The binder covers a patch near the C-terminal end of a radical SAM core domain-containing protein from Pseudomonadota. A helix there presents proline, phenylalanine and leucine side chains, with aromatic and charged residues on the loops nearby.

Target sequence: MSHAEPVNFLGHRQLLGNDLVINEDSCNLGCAYCLTGQSNMKSSHEGKLIFQPPVHDVYGAESDLGQRLHAVVERVNQSFRPPLLKLTGGEIFIIKDIMTFIERMSPLHEVLVVQTNGLPLTEDKVRRLVELGNVVVQISLDSSNAEGNSYRVQSPRIHRMIMDRIEMVLQAGLPLEIYGVLNDRSAPYLSEFVEWCARFADNPPQLFPFPVRGPDSEAFKVRPEQYQHIDQLLELCDQYPEILPPKAYLQRLSAFYRDGYRSWRCHLPRLVLSTFSDGVATPCPNIWFHNMGNLVSGDWQKALAPVNRSPFYQLLLAERPRLDACKGCFTPWDTLSLYFEDVISLDELCRAPSYAPQVIRELLERAKEDYRRGV

The starting minibinder, 71 residues long: MKPKSLDLRVTSLGNILGISLDKDDFSAVLRVVESMREQDDSLRVTATDDQGVVRDMDFEQFRAYMEELIA

Folding the sequences together gives this model.
């Protein structure tokens, strides 16, 4: 073991986050545009993502899944000490006893972000998440209106159940971020959705609208005659600053639909590492096809050696997008890039519960300063 | 006569990766494709230059082509 800590690219020795994808093919909902599941991403990962766990997997500290998850988190923490751990996948709450894993990971991180479709949440799980004190819930919901959410859930009854789960989370006092995909069914109901979020005055959710993306996304895209609904968010954010993203984010969202591409440098790979329950590491939560190595098997340190150093990172961090996938990429993660590009302030960025803790604010300031000095 | 930009389509392990690059990117992209080649012996590259000339290459042909452009 080295007596010195590794030095990262850009002069700091940590990342903001580890985005851990667990059982990416295992979910209880068949969303039409699922980017993290088999329908949109499987072929891009067949040569690079080696393991696809079964639908009915079980967490235990001594189980195969548990040993792999512990190894991934421990080895990333040893190398980069990210204060944010995000748990995502298909649907993590269908993994039996996953709450025990979450409870084990909570004290090791400043913030634990859990992404879910909401259906498997129960009062007991919500109570246990509250008791941890550092959990932010991210729920996938395109609209409070059942028609607007119909690409995720065809049944209005199941939609109502998801809405009830969201209300339970909010009433329990958990910070909630709603990830709302903009598509041709959800766009007409955007104002209604914002007003629905505002009903929870004691604990309003933050709503992050973002474009549908992926290789087959054209069938779902917002149509030009619908862009007015997105533009209305620019006025609504003045009325609901605690619910909607910063105005500059929404301005870039509106421009993205008209221009068909993003126009700012991406900084996400310098801040967040994507990892998988089969041990694979990739440089970006939004691009999984570049397998850097395996954190579970073999010489695991080689999986992390490329971070912020390889030519692929130079390509991802270029002044303008070089990859076709990056040209069409706009996600809530882009609030980080907008902060680094001086488009939004640190205070605006940190309105999101995931970035609200002081340790995270200070890390983000240092990381941006290191970036400026490295130019 | 040397092209100043290329559009690449890299086919590897059943994926197609589209890359748009100019001459400042040639060295970095060659290293990226070399890294992908280490994981896939059957990798292919289709390059379209700024004059519309299309070349369909295996990796060794692609490396030779890029090294000529970089020189």
């Amino acid at each position: 073991m080295s007596h010195a800590e590794p030095v990262n690219f850009l002069g700091h020795r940590q990342l903001l986050g580890n985005d851990l994808v667990i059982n990416e093919d295992s979910c209880n909902l068949g969303c039409a545009y699922c980017l993290t599941g088999q329908s949109n991403m499987k072929s891009s990962h067949e040569g690079k993502l080696i393991f696809q766990p079964p639908v009915h997997d079980v967490y235990g500290a001594e189980s195969d899944l548990g040993q792999r998850l512990h190894a991934v988190v421990e080895r990333v923490n040893q190398s980069f000490r990210p204060p944010l751990l995000k748990l995502t996948g298909g649907e993590i709450f269908i993994i039996k006893d996953i709450m025990t894993f979450i409870e084990r990971m909570s004290p090791l991180h400043e913030v634990l972000v859990v992404q879910t479709n909401g259906l498997p949440l129960t009062e007991d799980k919500v109570r246990r998440l509250v008791e941890l004190g550092n959990v932010v819930v991210q729920i996938s919901l395109d609209s409070s209106n059942a028609e607007g959410n119909s690409y995720r859930v065809q049944s209005p009854r199941i939609h109502r159940m998801i809405m009830d789960r969201i209300e339970m989370v909010l009433q329990a006092g958990l910070p909630l971020e709603i990830y709302g995909v903009l598509n041709d069914r959800s766009a007409p109901y955007l104002s209604e959705f914002v007003e629905w979020c505002a009903r929870f005055a004691d604990n309003p959710p933050q709503l992050f609208p973002f474009p549908v993306r992926g290789p087959d996304s054209e069938a779902f895209k917002v149509r030009p005659e619908q862009y007015q609904h997105i533009d209305q968010l620019l006025e609504l954010c003045d009325q609901y600053p605690e619910i909607l993203p910063p105005k500059a984010y929404l301005q870039r969202l509106s421009a993205f639909y008209r221009d068909g591409y993003r126009s700012w440098r991406c900084h996400l790979p310098r801040l967040v590492l994507s990892t998988f329950s089969d041990g694979v590491a990739t440089p970006c939560p939004n691009i999984w096809f570049h397998n850097m190595g395996n954190l579970v098997s073999g010489d695991w340190q080689k999986a992390l050696a490329p971070v912020n150093r390889s030519p692929f990172y130079q390509l991802l961090l270029a002044e303008r997008p070089r990859l076709d996938a990056c040209k069409g990429c706009f996600t809530p993660w882009d609030t980080l890039s907008l902060y680094f590009e001086d488009v939004i302030s640190l205070d605006e960025l940190c309105r999101a519960p995931s970035y609200a803790p002081q340790v995270i604010r200070e890390l983000l300031e240092r990381a941006k300063e290191d970036y400026r000095r490295g130019v | 006569m040397k092209p100043k930009s290329l559009d690449l389509r890299v086919t590897s392990l059943g994926n197609i990766l589209g890359i748009s690059l100019d001459k400042d990117d040639f060295s970095a992209v060659l290293r990226v494709v070399e890294s992908m080649r280490e994981q896939d012996d059957s990798l292919r590259v289709t390059a379209t230059d700024d004059q519309g000339v299309v070349r369909d290459m295996d990796f060794e042909q692609f490396r030779a082509y890029m090294e000529e452009l970089i020189a």

All structures and binding effects described here are predictions, and none has been measured. The starting design cannot be placed reliably on the target. Changes always refer to the binder, and they come in pairs that share one outcome.

## Trial 1: Ser12 and Met36

With S12Y and M36Y, the design ranks far better than the start and becomes the running best. It now adopts a defined pose, in which Tyr36 on helix 1 rests against target His290 and hydrogen-bonds to it, a dual role suited to a ring bearing a hydroxyl. Tyr12 on strand 1 only grazes target Phe289.

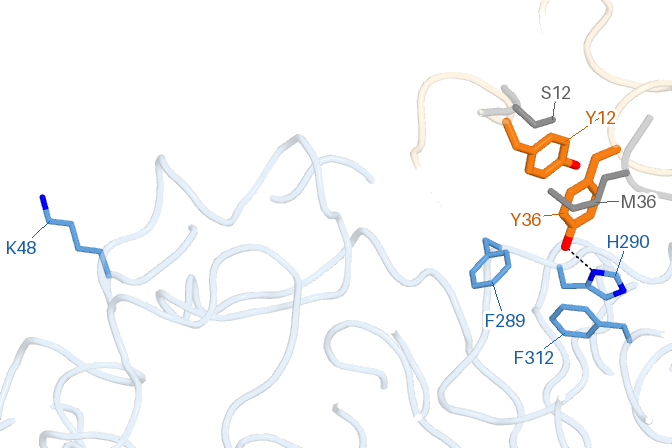
M36Y and S12Y near target Phe289, His290 and Phe312, with old side chains gray, new ones orange and target residues blue. Dashes in these pictures mark polar contacts in a single prediction; the description keeps to bonds found in a majority of the models.

## Trial 2: Ser20 and Val32

S20Q and V32K are predicted to diminish binding sharply. In the running best, Ser20 on strand 2 hydrogen-bonds to target Lys327 and pairs backbones with Arg322, while Val32 on helix 1 covers target Pro311 and Phe312. The variant has no reliable placement, perhaps because lysine brings charge to a nonpolar patch or glutamine outgrows the serine's space.

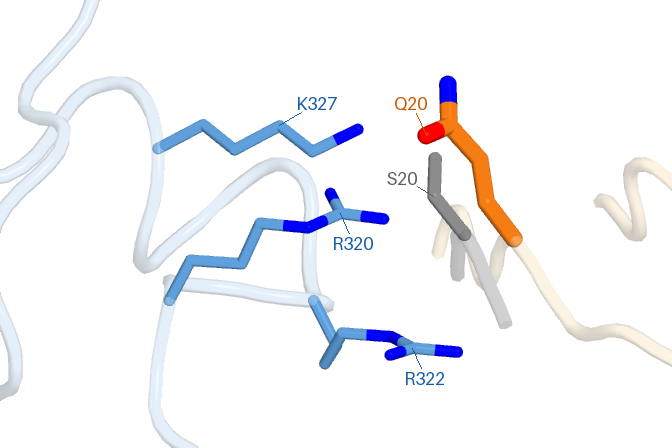
S20Q beside target Arg320, Arg322 and Lys327.

## Trial 3: Gly18 and Leu21

The pair G18Y and L21M ranks far worse. On strand 2, Gly18 normally hydrogen-bonds to target Asp324, backbone to backbone, and Leu21 brushes target Leu315. The pose becomes uncertain, and a tyrosine may lack room where the backbones meet.

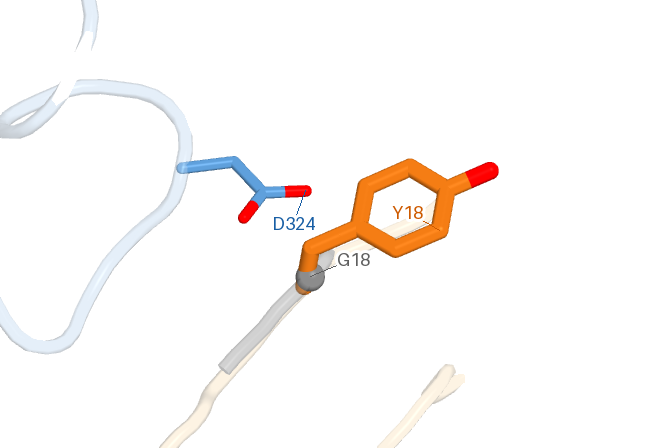
G18Y near target Asp324, overlaid on the earlier pose.

## Trial 4: Asp25 and Arg31

A variant carrying D25A and R31F is predicted to bind much more weakly. On helix 1, Asp25 contacts target Leu315 and forms a salt bridge with Arg322, while Arg31 lies against target Pro311. Alanine cannot keep that bridge, and a rigid ring may fit less well than arginine, but there is no dependable pose to check.

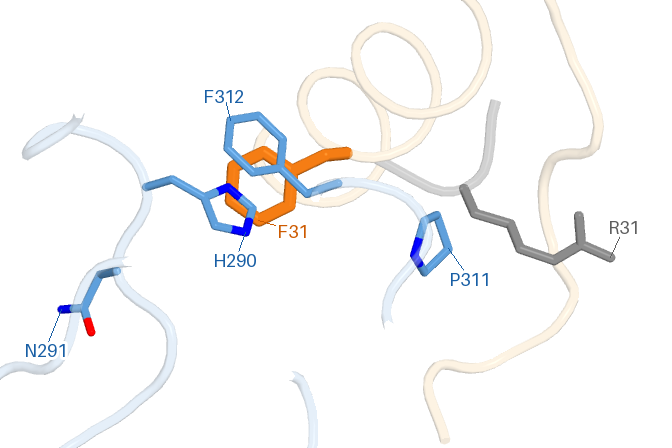
R31F superimposed on the earlier pose, near target His290, Pro311 and Phe312.

## Trial 5: Leu17 and Gly18

Together, L17Y and G18R rank far worse. They enlarge neighbouring strand residues: Leu17, which leans on target Phe289, and Gly18, which pairs with target Asp324. No clear binding mode remains. As with Tyr18, crowding at the backbone pairing is a plausible cause.

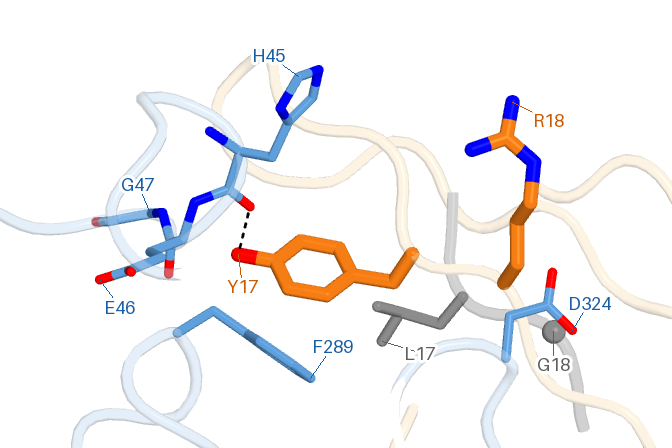
G18R and L17Y with target Phe289 and Asp324.

## Trial 6: Asp22 and Val32

Predicted binding is much weaker with D22Q and V32L. Asp22 on strand 2 bridges to target Arg322 but also sits near the like-charged Glu319, so glutamine removes both an attraction and a possible repulsion. Leucine may be too long for valine's place against target Pro311 and Phe312. The unresolved pose leaves either explanation open.

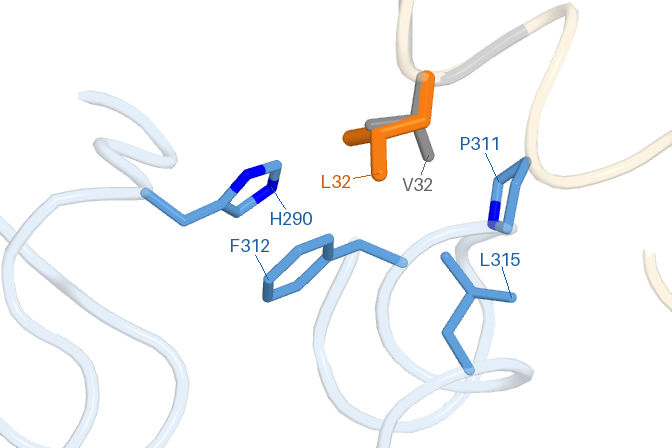
V32L laid onto the earlier pose, among target Pro311, Phe312 and Leu315.

## Trial 7: Ile19 and Ser20

Introducing I19D and S20D makes the design rank far worse. Ile19 ordinarily nestles against target Arg322 and Leu323, next to the hydrogen bonds of binder Ser20. The variant cannot be placed with confidence. Despite the positive charges nearby, burying a carboxylate against leucine is probably costly.

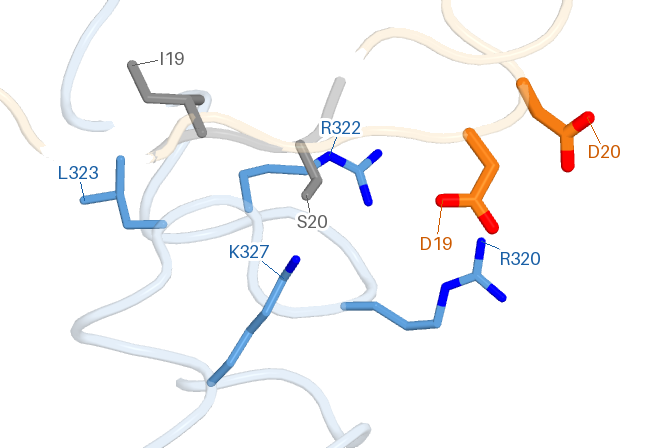
I19D and S20D overlaid on the earlier pose, with target Arg322, Leu323 and Lys327.

## Trial 8: Asp25 and Ser27

D25L and S27E are predicted to boost binding greatly, and both carry forward. Leu25 gives up the salt bridge to target Arg322 but still touches that residue and Leu315, and adds Gln314. Binder Ile19 loses its contact with Arg322. Position 27 has no lasting target contact before or after, which suggests, without isolating it, a benefit from nonpolar packing at 25.

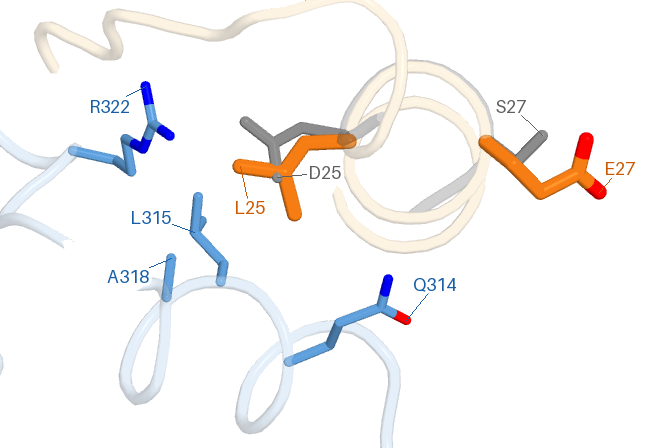
D25L and S27E with target Gln314, Leu315 and Arg322.

## Trial 9: Asp7 and Asp22

D7S and D22E leave the ranking about level, so the running best stands. Position 7 on strand 1 makes no steady contact with the target in either form. Glu22 keeps the salt bridges that Asp22 now makes to target Arg320 and Arg322, whose flexible side chains seem to accommodate either acid.

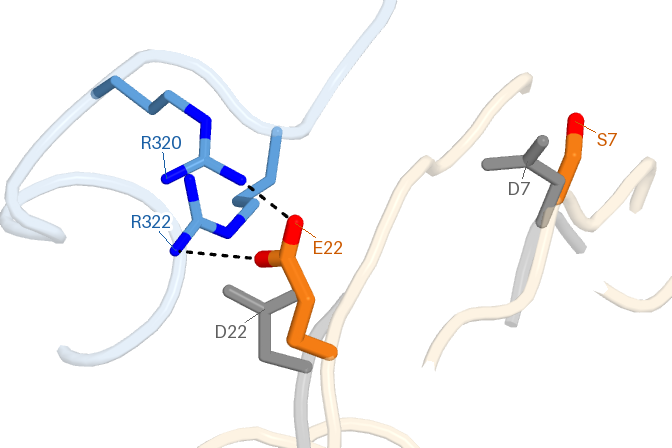
D22E and D7S, shown with target Arg320 and Arg322.

## Trial 10: Arg9 and Leu17

With R9K and L17I, the binder is predicted to bind more tightly and becomes the running best. Where Arg9 on strand 1 only skims target Asp324, Lys9 forms a salt bridge. Ile17 preserves leucine's contact with target Phe289. The bridge may explain the gain, though isoleucine's preference for strands could also contribute.

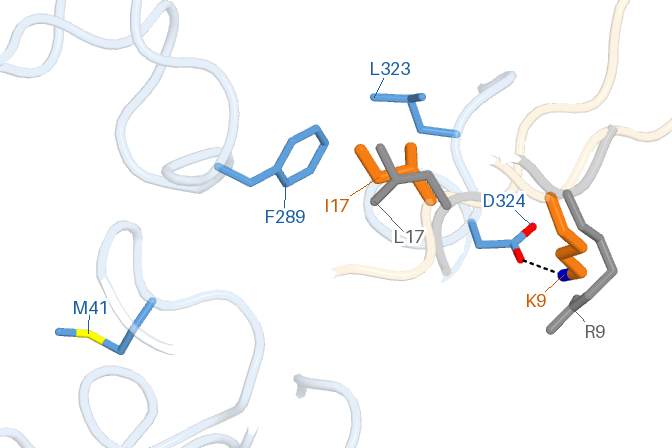
L17I and R9K beside target Phe289, Leu323 and Asp324.

## Trial 11: Leu21 and Ala28

The combination of L21E and A28E ranks far worse. Leu21 has only a glancing contact with target Arg322, but Ala28 on helix 1 sits against target Pro311 and Gln314. No trustworthy pose emerges, possibly because a long, charged side chain fits poorly in alanine's place.

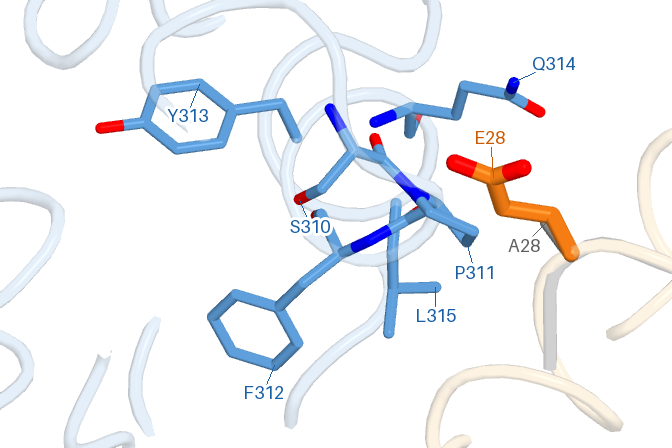
A28E superimposed on the earlier pose, near target Pro311, Gln314 and Leu315.

## Trial 12: Leu25 and Tyr36

L25D and Y36M, which restore starting residues, are predicted to diminish binding heavily. Asp25 regains its salt bridge with target Arg322 but leaves Gln314 and Leu315, and Met36 meets target Phe312 instead of His290. The binder shifts, breaking its Lys9 bridge and Ala28 contacts. The recovered charge pair apparently cannot offset these losses.

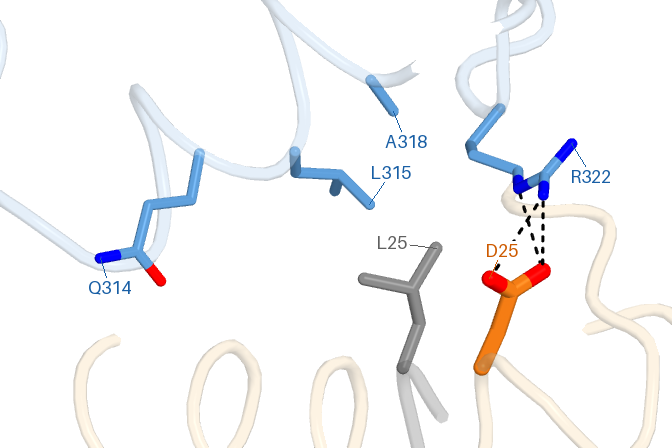
L25D among target Gln314, Leu315 and Arg322.

## Trial 13: Ala28 and Val32

Exchanging residues through A28V and V32A gives a far worse ranking. Val28 keeps target Pro311 and Gln314 and reaches Leu315, which binder Leu25 no longer touches. Ala32 still meets target Pro311 and Phe312, and binder Tyr36 now contacts Phe312 too. These modest rearrangements do not readily explain so large a drop.

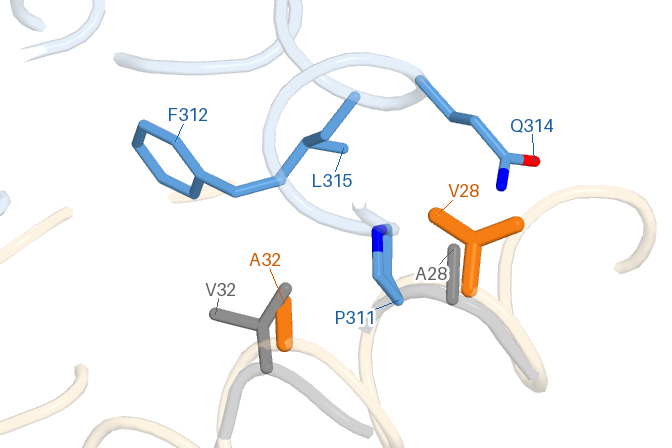
A28V and V32A with target Pro311, Phe312, Gln314 and Leu315.

## Trial 14: Arg31 and Tyr36

After R31S and Y36T, the design is predicted to bind much more weakly. Ser31 retains arginine's contact with target Pro311, but Thr36 loses hold of target His290, and the bridge from binder Lys9 to target Asp324 disappears. Like methionine, threonine seems unable to supply tyrosine's combination of reach and hydrogen bonding.

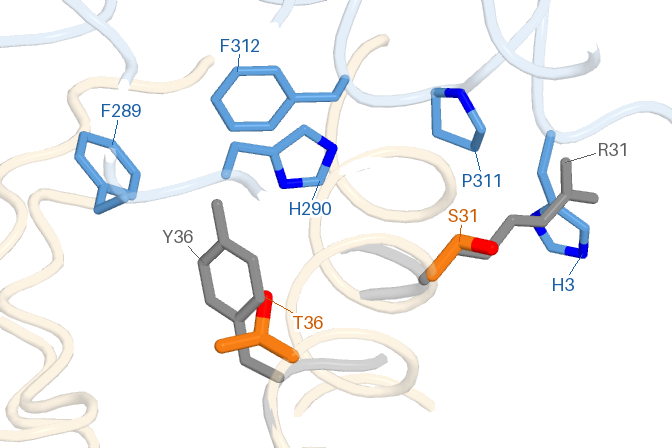
Y36T and R31S near target His290, Pro311 and Phe312.

## Trial 15: Leu21 and Leu25

L21Y with L25W ranks far worse. Tyr21, like leucine, just brushes target Arg322. Trp25 keeps target Gln314 and Leu315 and trades Arg322 for target His3 and Ala318, while binder Ala28 loses Pro311 and Gln314. The bulky indole may prop the helix away from the surface.

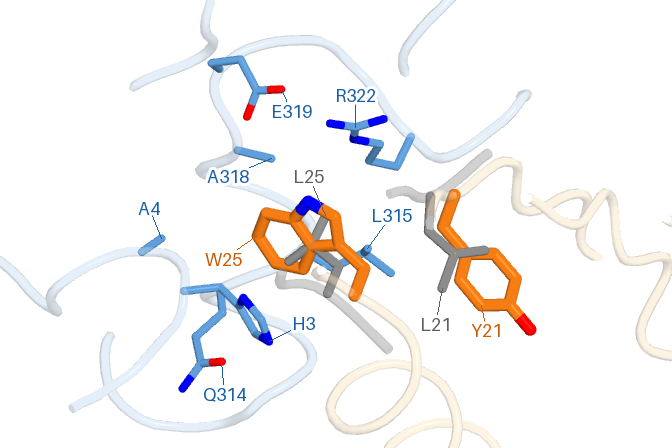
L25W and L21Y with target His3, Gln314, Leu315, Ala318 and Arg322.

## Trial 16: Ile19 and Asp24

Predicted binding is essentially unchanged by I19V and D24E, and neither is kept. Val19 maintains the contact with target Leu323 and adds Arg322, while position 24 on helix 1 has no stable contact either way. Either branched nonpolar residue appears to serve at 19.

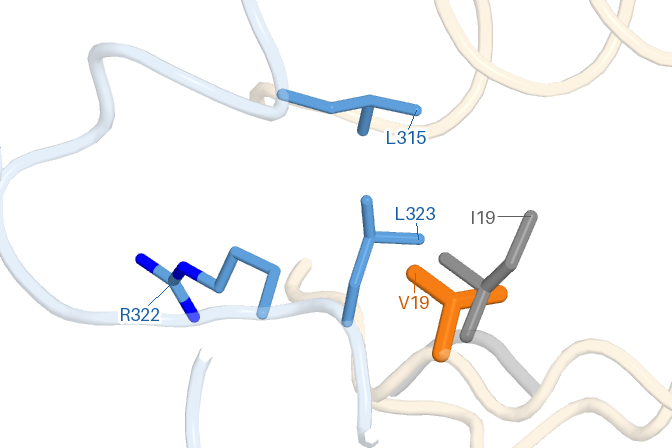
I19V beside target Leu315, Arg322 and Leu323.

## What the predictions favor

The best design overall comes from trial 10. It carries R9K, S12Y, L17I, D25L, S27E and M36Y, has a confidently modelled interface and ranks far better than the start.

Its sequence: MKPKSLDLKVTYLGNIIGISLDKDLFEAVLRVVESYREQDDSLRVTATDDQGVVRDMDFEQFRAYMEELIA

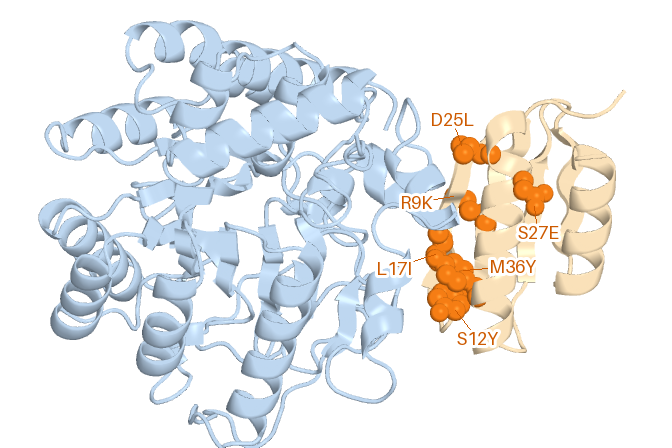
The final complex, with the target pale blue, the binder pale orange and side chains that differ from the start as orange spheres.

The predictions favor a binder strand that pairs with the target backbone through Gly18 and Ser20, with aliphatic residues at 17 and 19 against target Phe289 and Leu323. Complementary charges flank it: Lys9 for target Asp324, and either acid at 22 for target Arg320 and Arg322.

On the binder helix, they favor Leu25, Ala28, Val29 and Val32, compact nonpolar side chains that together cover target Pro311, Phe312, Gln314 and Leu315. Binder Arg31 also rests on Pro311, and Tyr36 engages target His290.

Because changes come in pairs, blame at any single position is tentative. The patterns to avoid are bulk at 18, charge at 19, 28 or 32, resizing Ala28 or Val32, aspartate or tryptophan in place of Leu25, and loss of the tyrosine at 36.